# Substitutions in a nanobody directed at a Desulfuromonas XRE-family regulator

The nanobody covers a patch of helices and adjoining loops on its target, an XRE-family transcriptional regulator from Desulfuromonas. This surface mixes hydrophobic side chains with exposed backbone and several charged residues.

Target sequence: MSNEKSRRDIGLRLKEARNTLAMTQTAFSEPLGVRQSHISGIEKGEREPSDTLILLMEYHYGISRTWIKHGEGSMLLDKKHDDINLPQEQQRLLNAYSVAEDSIKYAALTMLENSAEKSQSAKKHK

Starting nanobody: QVQLQESGGGLVQPGGSLRLSCAASGLISSVRVVSWYRQAPGKERELVATTISNRDIEQYADSVKGRFTISRDNAKNTVSLQMNSLKPEDTAVYYCNLKEFVGRSIYDYWGQGTQVTVSS

Backbone model:
């Protein structure tokens, strides 16, 4: 599967979800702890969202991880299907995130997204 | 079929308050995005506020932040817009928009509108 095609498809689905929620890129990015330009880059297919960002979009907005990654299933999770069996590491991340102060949430997300960008750039050079 | 009924509009003095309601019937899914739009004479319809059914997410147009509050009443299957500190510029027909997520489908419904007039 082409990384460029996959990034474009994910970006189109993210834009569709954000527009369906009637949100600007700025309003959408703020609870996720990323800049508006980060969302814009994903929507244009210039970068791939990290697994953490996808998990937080599900946490904050109910946007299905399976739908954003693969275009399968519903765009938004039904409340009855919100009991998701997550790997223990991801569940620990969400638990800690949910009780952290807003400044800590932002700092942690910024560190993770910066690391993901470096990893994506290294893959392109190899 | 899904039916939306807006209510709560009326005539109010500047600085006054109104509470709009959007009552829905015929829904078969609990996953919804509900928005309030408004349209003043000679202007395009504009977004006022949005709420998402399964999350504590509320968004507001800059022009109404701090004055308007969108809320849900689960018992009545109703979304409300509390409008405080009303200004003449808030005069418009207010429309409820509901997007219902049923499986992979998204169904888009509009109410008929309710008039809000802010005048001394």
């Amino acid at each position: 599967m082409s990384n460029e095609k996959s990034r474009r498809d994910i970006g189109l689905r993210l834009k569709e979800a954000r527009n369906t929620l009637a949100m600007t890129q700025t309003a959408f990015s703020e609870p996720l702890g990323v800049r508006q330009s980060h969302i814009s880059g994903i929507e244009k297919g210039e970068r791939e969202p990290s697994d953490t960002l996808i998990l937080l979009m599900e946490y904050h907005y109910g946007i299905s991880r399976t739908w954003i990654k693969h275009g399968e299933g519903s765009m938004l999770l039904d409340k009855k299907h919100d009991d998701i069996n997550l790997p223990q590491e991801q569940q620990r991340l969400l638990n800690a995130y949910s009780v952290a102060e807003d400044s800590i949430k932002y700092a942690a997300l910024t560190m993770l997204e910066n690391s993901a960008e470096k990893s994506q750039s290294a893959k392109k050079h190899k | 079929q899904v039916q939306l009924q807006e209510s709560g509009g009326g005539l109010v003095q500047p600085g006054g308050s109104l509470r709009l309601s959007c009552a829905a019937s015929g829904l078969i899914s609990s996953v919804r995005v509900v928005s309030w739009y408004r349209q003043a004479p000679g202007k395009e319809r504009e977004l006022v506020a949005t709420t998402i059914s399964n999350r504590d997410i509320e968004q507001y147009a800059d022009s109404v932040k701090g004055r308007f509050t969108i809320s849900r009443d689960n018992a009545k299957n109703t979304v409300s817009l509390q409008m405080n500190s009303l200004k003449p510029e808030d005069t418009a027909v207010y429309y409820c928009n509901l997007k219902e997520f049923v499986g992979r489908s998204i169904y888009d419904y509009w109410g008929q509108g309710t008039q809000v007039t802010v005048s001394s």

Both chains are numbered sequentially, without an antibody numbering scheme. The target's helices contribute Thr20, Leu21, Ala27 and Glu58 through Tyr61, while its loops contribute Ala22, Met23, Gly62 and Gly73 through Lys80.

All structures, and all judgments of whether binding rises, falls or holds, are computed rather than measured. Each mutant is built from and compared with the incumbent, the best design up to that point.

## I52V and Q59N

The CDR2 pair I52V and Q59N can be regarded as neutral for predicted binding. The shorter Val52 largely withdraws from the target's Leu21, against which Ile52 packs. Asn59 keeps the glutamine's contact with target Met23 and adds a hydrogen bond to the Leu21 backbone. Elsewhere, backbone hydrogen bonds to target Asp78 and Lys79 appear while some hydrophobic packing disappears. Gains and losses may cancel, and the starting design remains the incumbent.

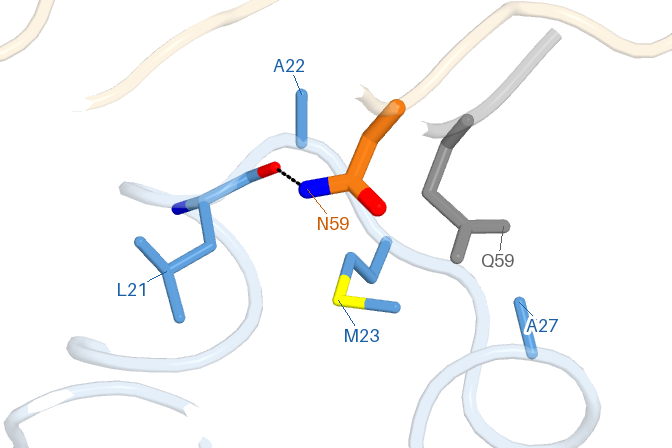
Q59N beside target Leu21, Ala22, Met23 and Ala27, with the old side chain gray, the new one orange and target residues blue. Here and below, any dashes link polar atoms that lie close in one sampled model; the text follows the consensus of the predictions, so the two can differ.

## S29Y and I52Y

Relative to the incumbent, S29Y with I52Y makes the predicted interaction far weaker. The mutant cannot be placed reliably on the target. Ser29 in CDR1 has no persistent contact to lose, whereas Ile52 rests on target Leu21, where an aromatic ring may be too bulky. Either tyrosine could be responsible, and neither is kept.

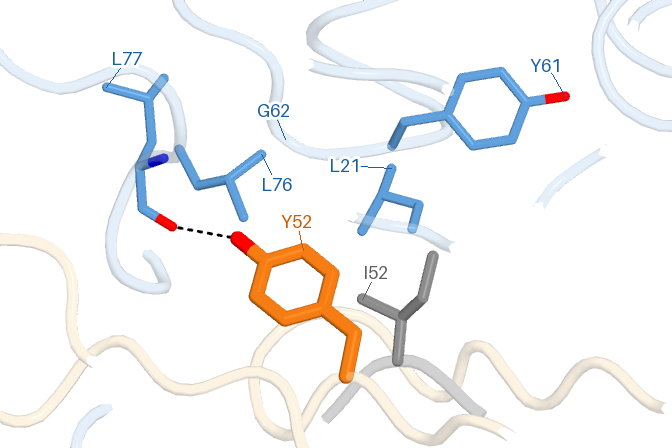
I52Y with target Leu21, Tyr61, Gly62, Leu76 and Leu77.

## T50V and F101Y

Once T50V and F101Y are in place, the nanobody is expected to bind far more loosely. No dependable complex emerges. In the incumbent, CDR2's Thr50 only grazes target Leu21 and Ala22, while CDR3's Phe101 lies against Thr20, Met75 and Leu76. An added hydroxyl could be costly in that largely nonpolar setting, although the effect of Val50 cannot be separated. Both are discarded.

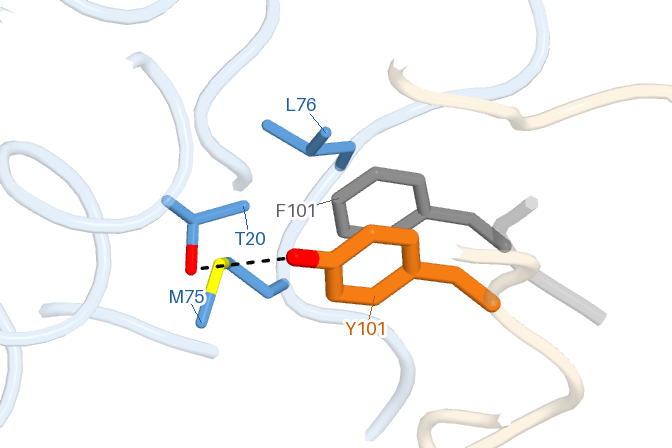
F101Y with target Thr20, Met75 and Leu76.

## I28K and N54T

Applied together, I28K and N54T are predicted to be beneficial for binding. Position 28 in CDR1 makes no lasting target contact as either isoleucine or lysine. In CDR2, Asn54 hydrogen-bonds to the backbone of target Leu77 and lies against Lys79, whereas Thr54 merely brushes Leu77, Asp78 and Lys80. These lighter contacts do not explain the gain. The mutant becomes the incumbent, carrying both substitutions forward.

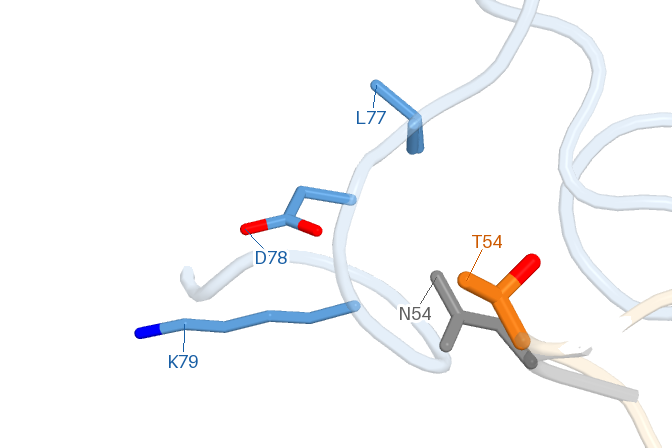
N54T with target Leu77, Asp78 and Lys79.

## I57V

With I57V, predicted binding improves. Ile57 in CDR2 packs against target His60 and Tyr61, and valine, one carbon smaller, retains only Tyr61. A compact hydrophobic group may sit more comfortably against that ring, though the lost contact does not itself account for the improvement. Val57 joins the incumbent.

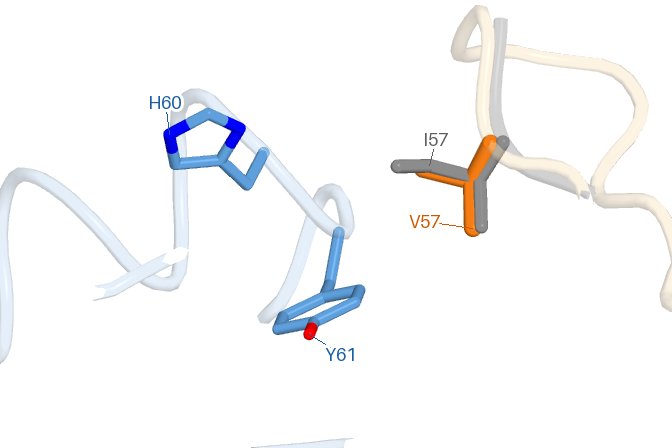
I57V with target His60 and Tyr61.

## I52W and V57S

I52W with V57S amounts to a large downgrade in predicted binding. Trp52 preserves the isoleucine's current contacts with target Leu21 and Tyr61 and adds a hydrogen bond to the Tyr61 backbone. Ser57 exchanges packing on Tyr61 for a hydrogen bond to the His60 backbone, and the binder's Ile106 leaves target Met75. The new polar bonds apparently fail to compensate for lost packing or added bulk, and the pair is rejected.

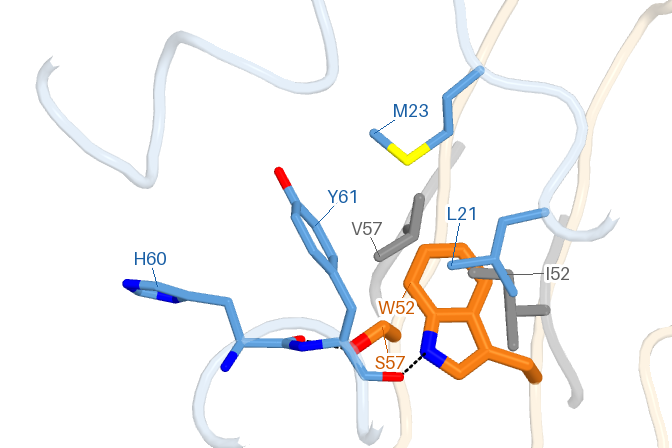
I52W and V57S with target Leu21, Met23, His60 and Tyr61.

## S30D

Compared with the incumbent, S30D makes the modelled interaction neither appreciably stronger nor weaker. Ser30 in CDR1 is only marginally in contact with target Asp78, and Asp30 has no stable contact. The carboxylate probably has room to avoid the target's like charge at this edge of the interface. Serine is retained.

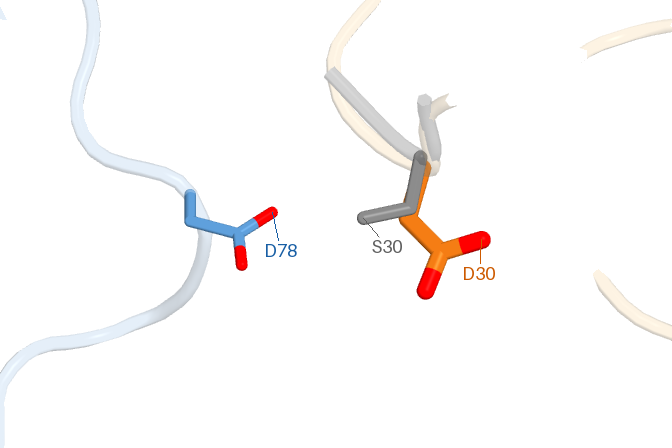
S30D with target Asp78.

## V31W and R55H

With V31W and R55H introduced, the nanobody is predicted to bind much more loosely. The mutant finds no convincing placement. In the incumbent, CDR1's Val31 packs against target Leu76 and Asp78. CDR2's Arg55 hydrogen-bonds to the backbone of target Glu58 and Tyr59 while lying along His60, Tyr61 and Gly62. Arginine is well suited to the backbone carbonyls exposed at a helix end, which histidine may be too short to reach. Tryptophan may also crowd the target's loop. Neither is carried forward.

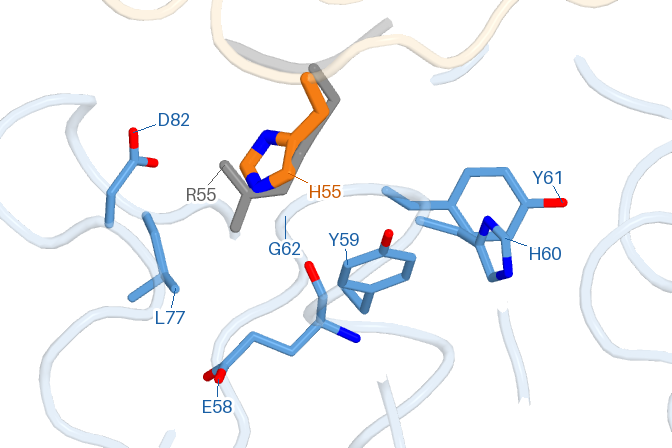
R55H with target Glu58 through Gly62, Leu77 and Asp82.

## I52L and R104P

In this nanobody, I52L with R104P is predicted to benefit binding. Leu52 stays against target Leu21 but gives up Tyr61. In CDR3, Arg104 packs on target Gly73, whereas Pro104 only skims Gly73 and Ser74. The binder's Val33 and Ile106 also loosen from Leu21 and Met75, respectively. Leucine might fit better, or proline might stiffen the loop usefully, but the contacts establish neither explanation. Both enter the incumbent.

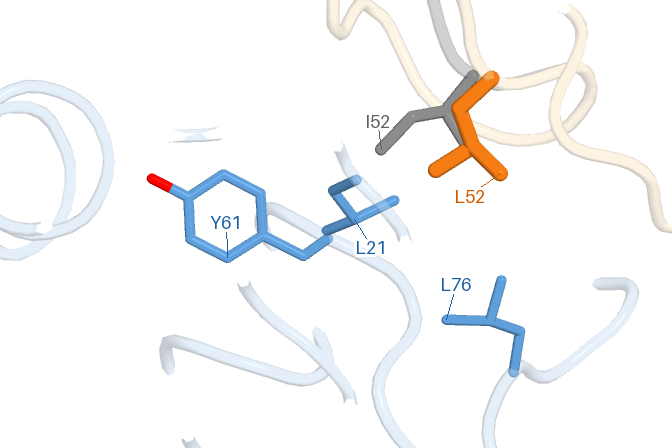
I52L with target Leu21, Tyr61 and Leu76.

## I106W

In the case of I106W, predicted binding suffers greatly. Ile106 in CDR3 scarcely reaches target Met75, while Trp106 spreads over Thr20, Met75 and Leu76, the surface occupied by the binder's Phe101. That phenylalanine loses Met75 and Leu76 and now meets Ser74, and the backbone hydrogen bond from binder Gly103 to Ser74 disappears. The tryptophan seems to gain its contacts by displacing better ones. Isoleucine stays.

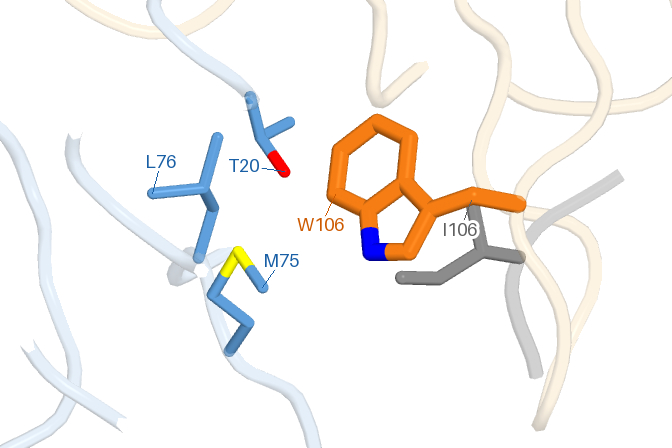
I106W with target Thr20, Met75 and Leu76.

## L52W and G103N

L52W with G103N is best read as a severe downgrade to computed binding. The complex has no trustworthy arrangement. Tryptophan replaces the leucine resting on target Leu21, and asparagine replaces the CDR3 glycine whose backbone bonds to target Ser74. Crowding at 52 would agree with the earlier aromatic mutants, but glycine may also permit a loop shape less accessible to asparagine. The incumbent stands.

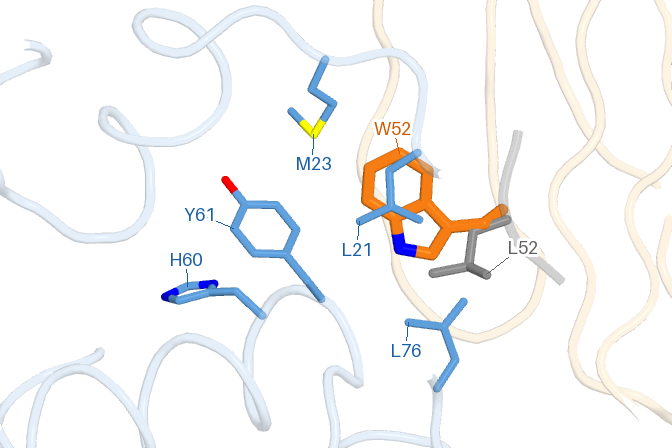
L52W with target Leu21, Met23, His60, Tyr61 and Leu76.

## V33W

Relative to the incumbent, V33W makes the expected interaction far weaker. Val33 in CDR1 lies at the limit of contact with target Thr20, Leu21 and Leu76, and the tryptophan mutant yields no reliable complex. Light contact evidently need not mean room for a large ring. Valine is kept.

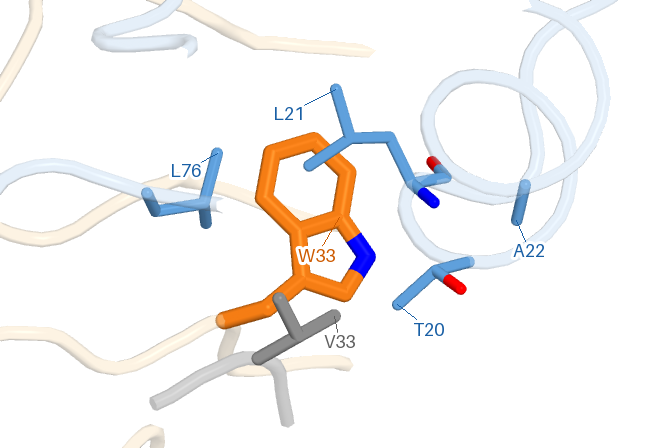
V33W with target Thr20, Leu21, Ala22 and Leu76.

## V31L and L52E

Once V31L and L52E are made, the nanobody is modelled as binding far more loosely. Its position on the target becomes uncertain. The incumbent's Val31 fits against target Leu76, Leu77 and Asp78, and a longer side chain could disturb that fit. Glu52 would bring a charge against hydrophobic Leu21, plausibly at a high cost in lost hydration. Both are set aside.

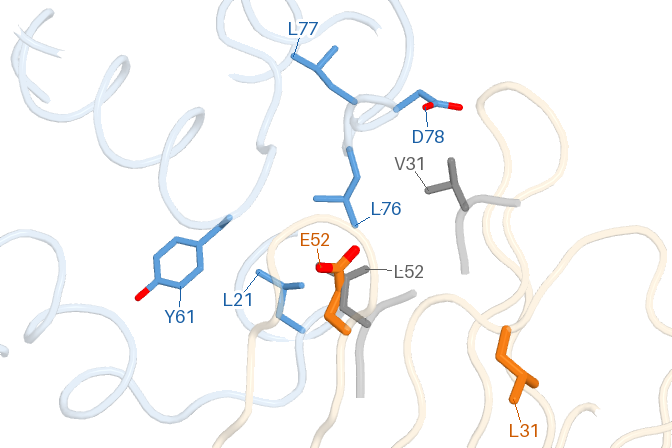
L52E and V31L with target Leu21, Tyr61, Leu76, Leu77 and Asp78.

## V33E and R55H

Applied to the incumbent, V33E with R55H is predicted to be highly detrimental. No credible binding arrangement results. Glu33 would put a carboxylate near target Leu21 and Leu76, while His55 removes the arginine that bonds to the Glu58 and Tyr59 backbone. R55H has now fared badly with different partners, which casts suspicion on it without isolating it. The incumbent is unchanged.

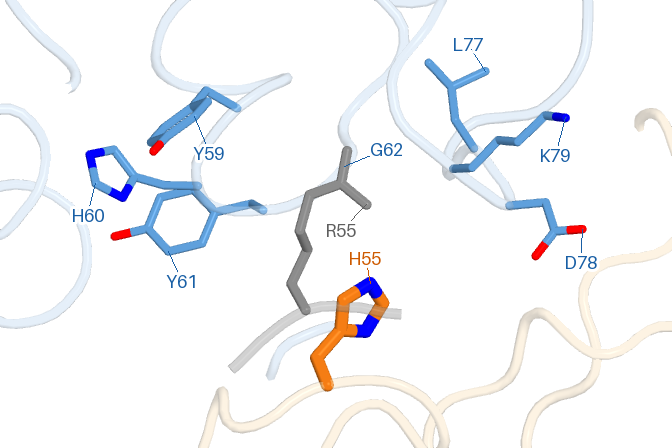
R55H, laid onto the earlier design's pose, with target Tyr59 through Gly62 and Leu77 through Lys79.

## Q59M and P104Y

As for Q59M with P104Y, predicted binding suffers heavily. Gln59 packs against target Ala22 and Met23, whereas Met59 touches Met23 and Ala27. Tyr104 settles on target Gly73, which proline hardly reaches, and the binder's Val33 and Ile106 regain Leu21 and Met75. These contacts offer no clear reason for the decline, though losing the amide or the proline's rigidity might matter. Neither substitution is retained.

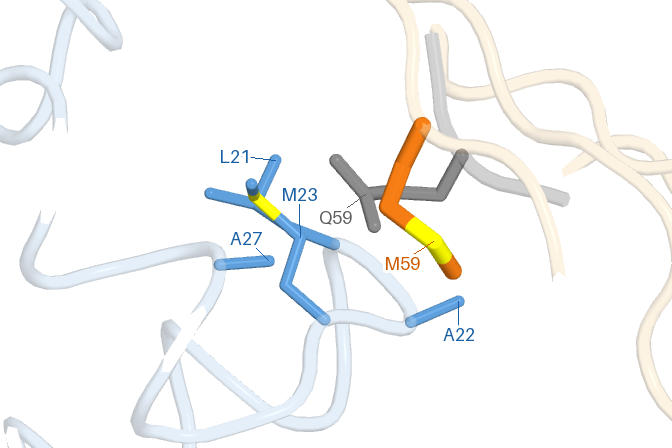
Q59M with target Leu21, Ala22, Met23 and Ala27.

## V31I and R55E

V31I with R55E represents a major downgrade in expected binding. Ile31 keeps the valine's contacts with target Leu76, Leu77 and Asp78. Glu55 stays against Tyr61 and Gly62 and forms a salt bridge with target Lys79, but loses His60 and the backbone hydrogen bonds to Glu58 and Tyr59. A carboxylate cannot donate those bonds, making R55E the likelier cause. The mutant is not adopted.

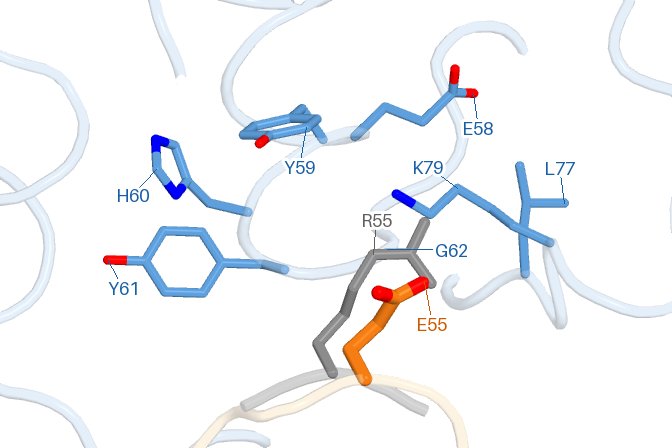
R55E with target Glu58 through Gly62, Leu77 and Lys79.

## T54N

Against the incumbent, the reversion T54N makes the predicted interaction weaker. Thr54 now packs on target Asp78, and asparagine trades this for its original hydrogen bond to the Leu77 backbone. The binder's Val33, Lys99 and Ile106 gain packing, while its Thr50 loses target Ala22. The contacts leave the cause unclear, but this single substitution shows that threonine is preferred here and suggests it contributed to the earlier gain. Thr54 remains.

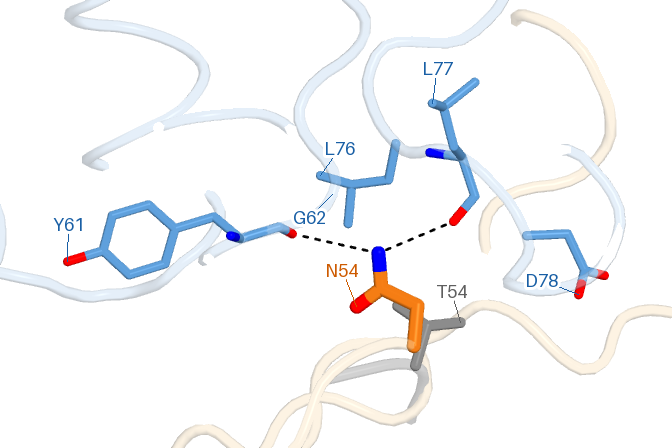
T54N with target Tyr61, Gly62, Leu76, Leu77 and Asp78.

## The resulting design

The best design carries I28K, I52L, N54T, I57V and R104P. It is predicted to bind far better than the starting nanobody, with moderate confidence in the modelled interface.

Final nanobody: QVQLQESGGGLVQPGGSLRLSCAASGLKSSVRVVSWYRQAPGKERELVATTLSTRDVEQYADSVKGRFTISRDNAKNTVSLQMNSLKPEDTAVYYCNLKEFVGPSIYDYWGQGTQVTVSS

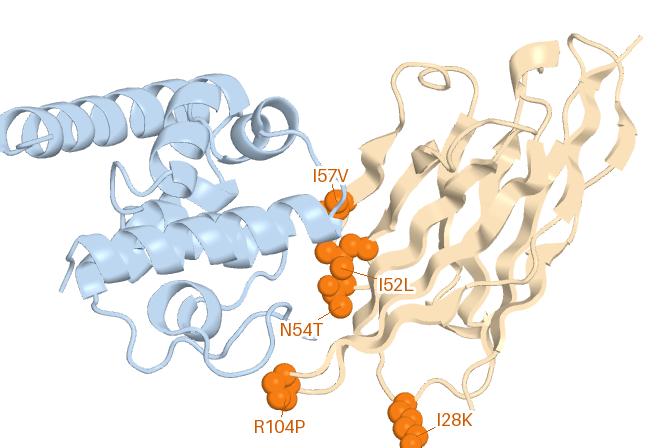
The whole final complex, with the target pale blue, the binder pale orange and side chains that differ from the start as orange spheres.

## What the target asks of a binder

The predictions favor modest aliphatic side chains against the target's hydrophobic residues: binder Leu52 on Leu21, Val57 on Tyr61, and Val31 along Leu76 through Asp78. They also favor keeping Phe101 against Thr20, Met75 and Leu76, with Gly103 bonding through its backbone to Ser74.

On the polar side, the models support a long hydrogen-bond donor, Arg55, at the backbone of target Glu58 and Tyr59, and threonine over asparagine at binder position 54. The binder's Thr50 and Gln59 cover target Ala22, with Gln59 also reaching Met23. Binder Ser30 bonds to Asp78 in the final model, although its earlier replacement made little difference. Lys28 and Pro104 arrive with other substitutions, so their individual value is unknown.

The clearest substitutions to avoid are tryptophans at binder positions 33 and 106. Paired mutants argue, less directly, against aromatics at 52, acidic residues at 33 or 52, enlarging Val31, and replacing Arg55, Phe101 or Gly103. Overall, the predictions favor a compact fit that preserves these anchors, and an extra contact or hydrogen bond is no assurance of improvement.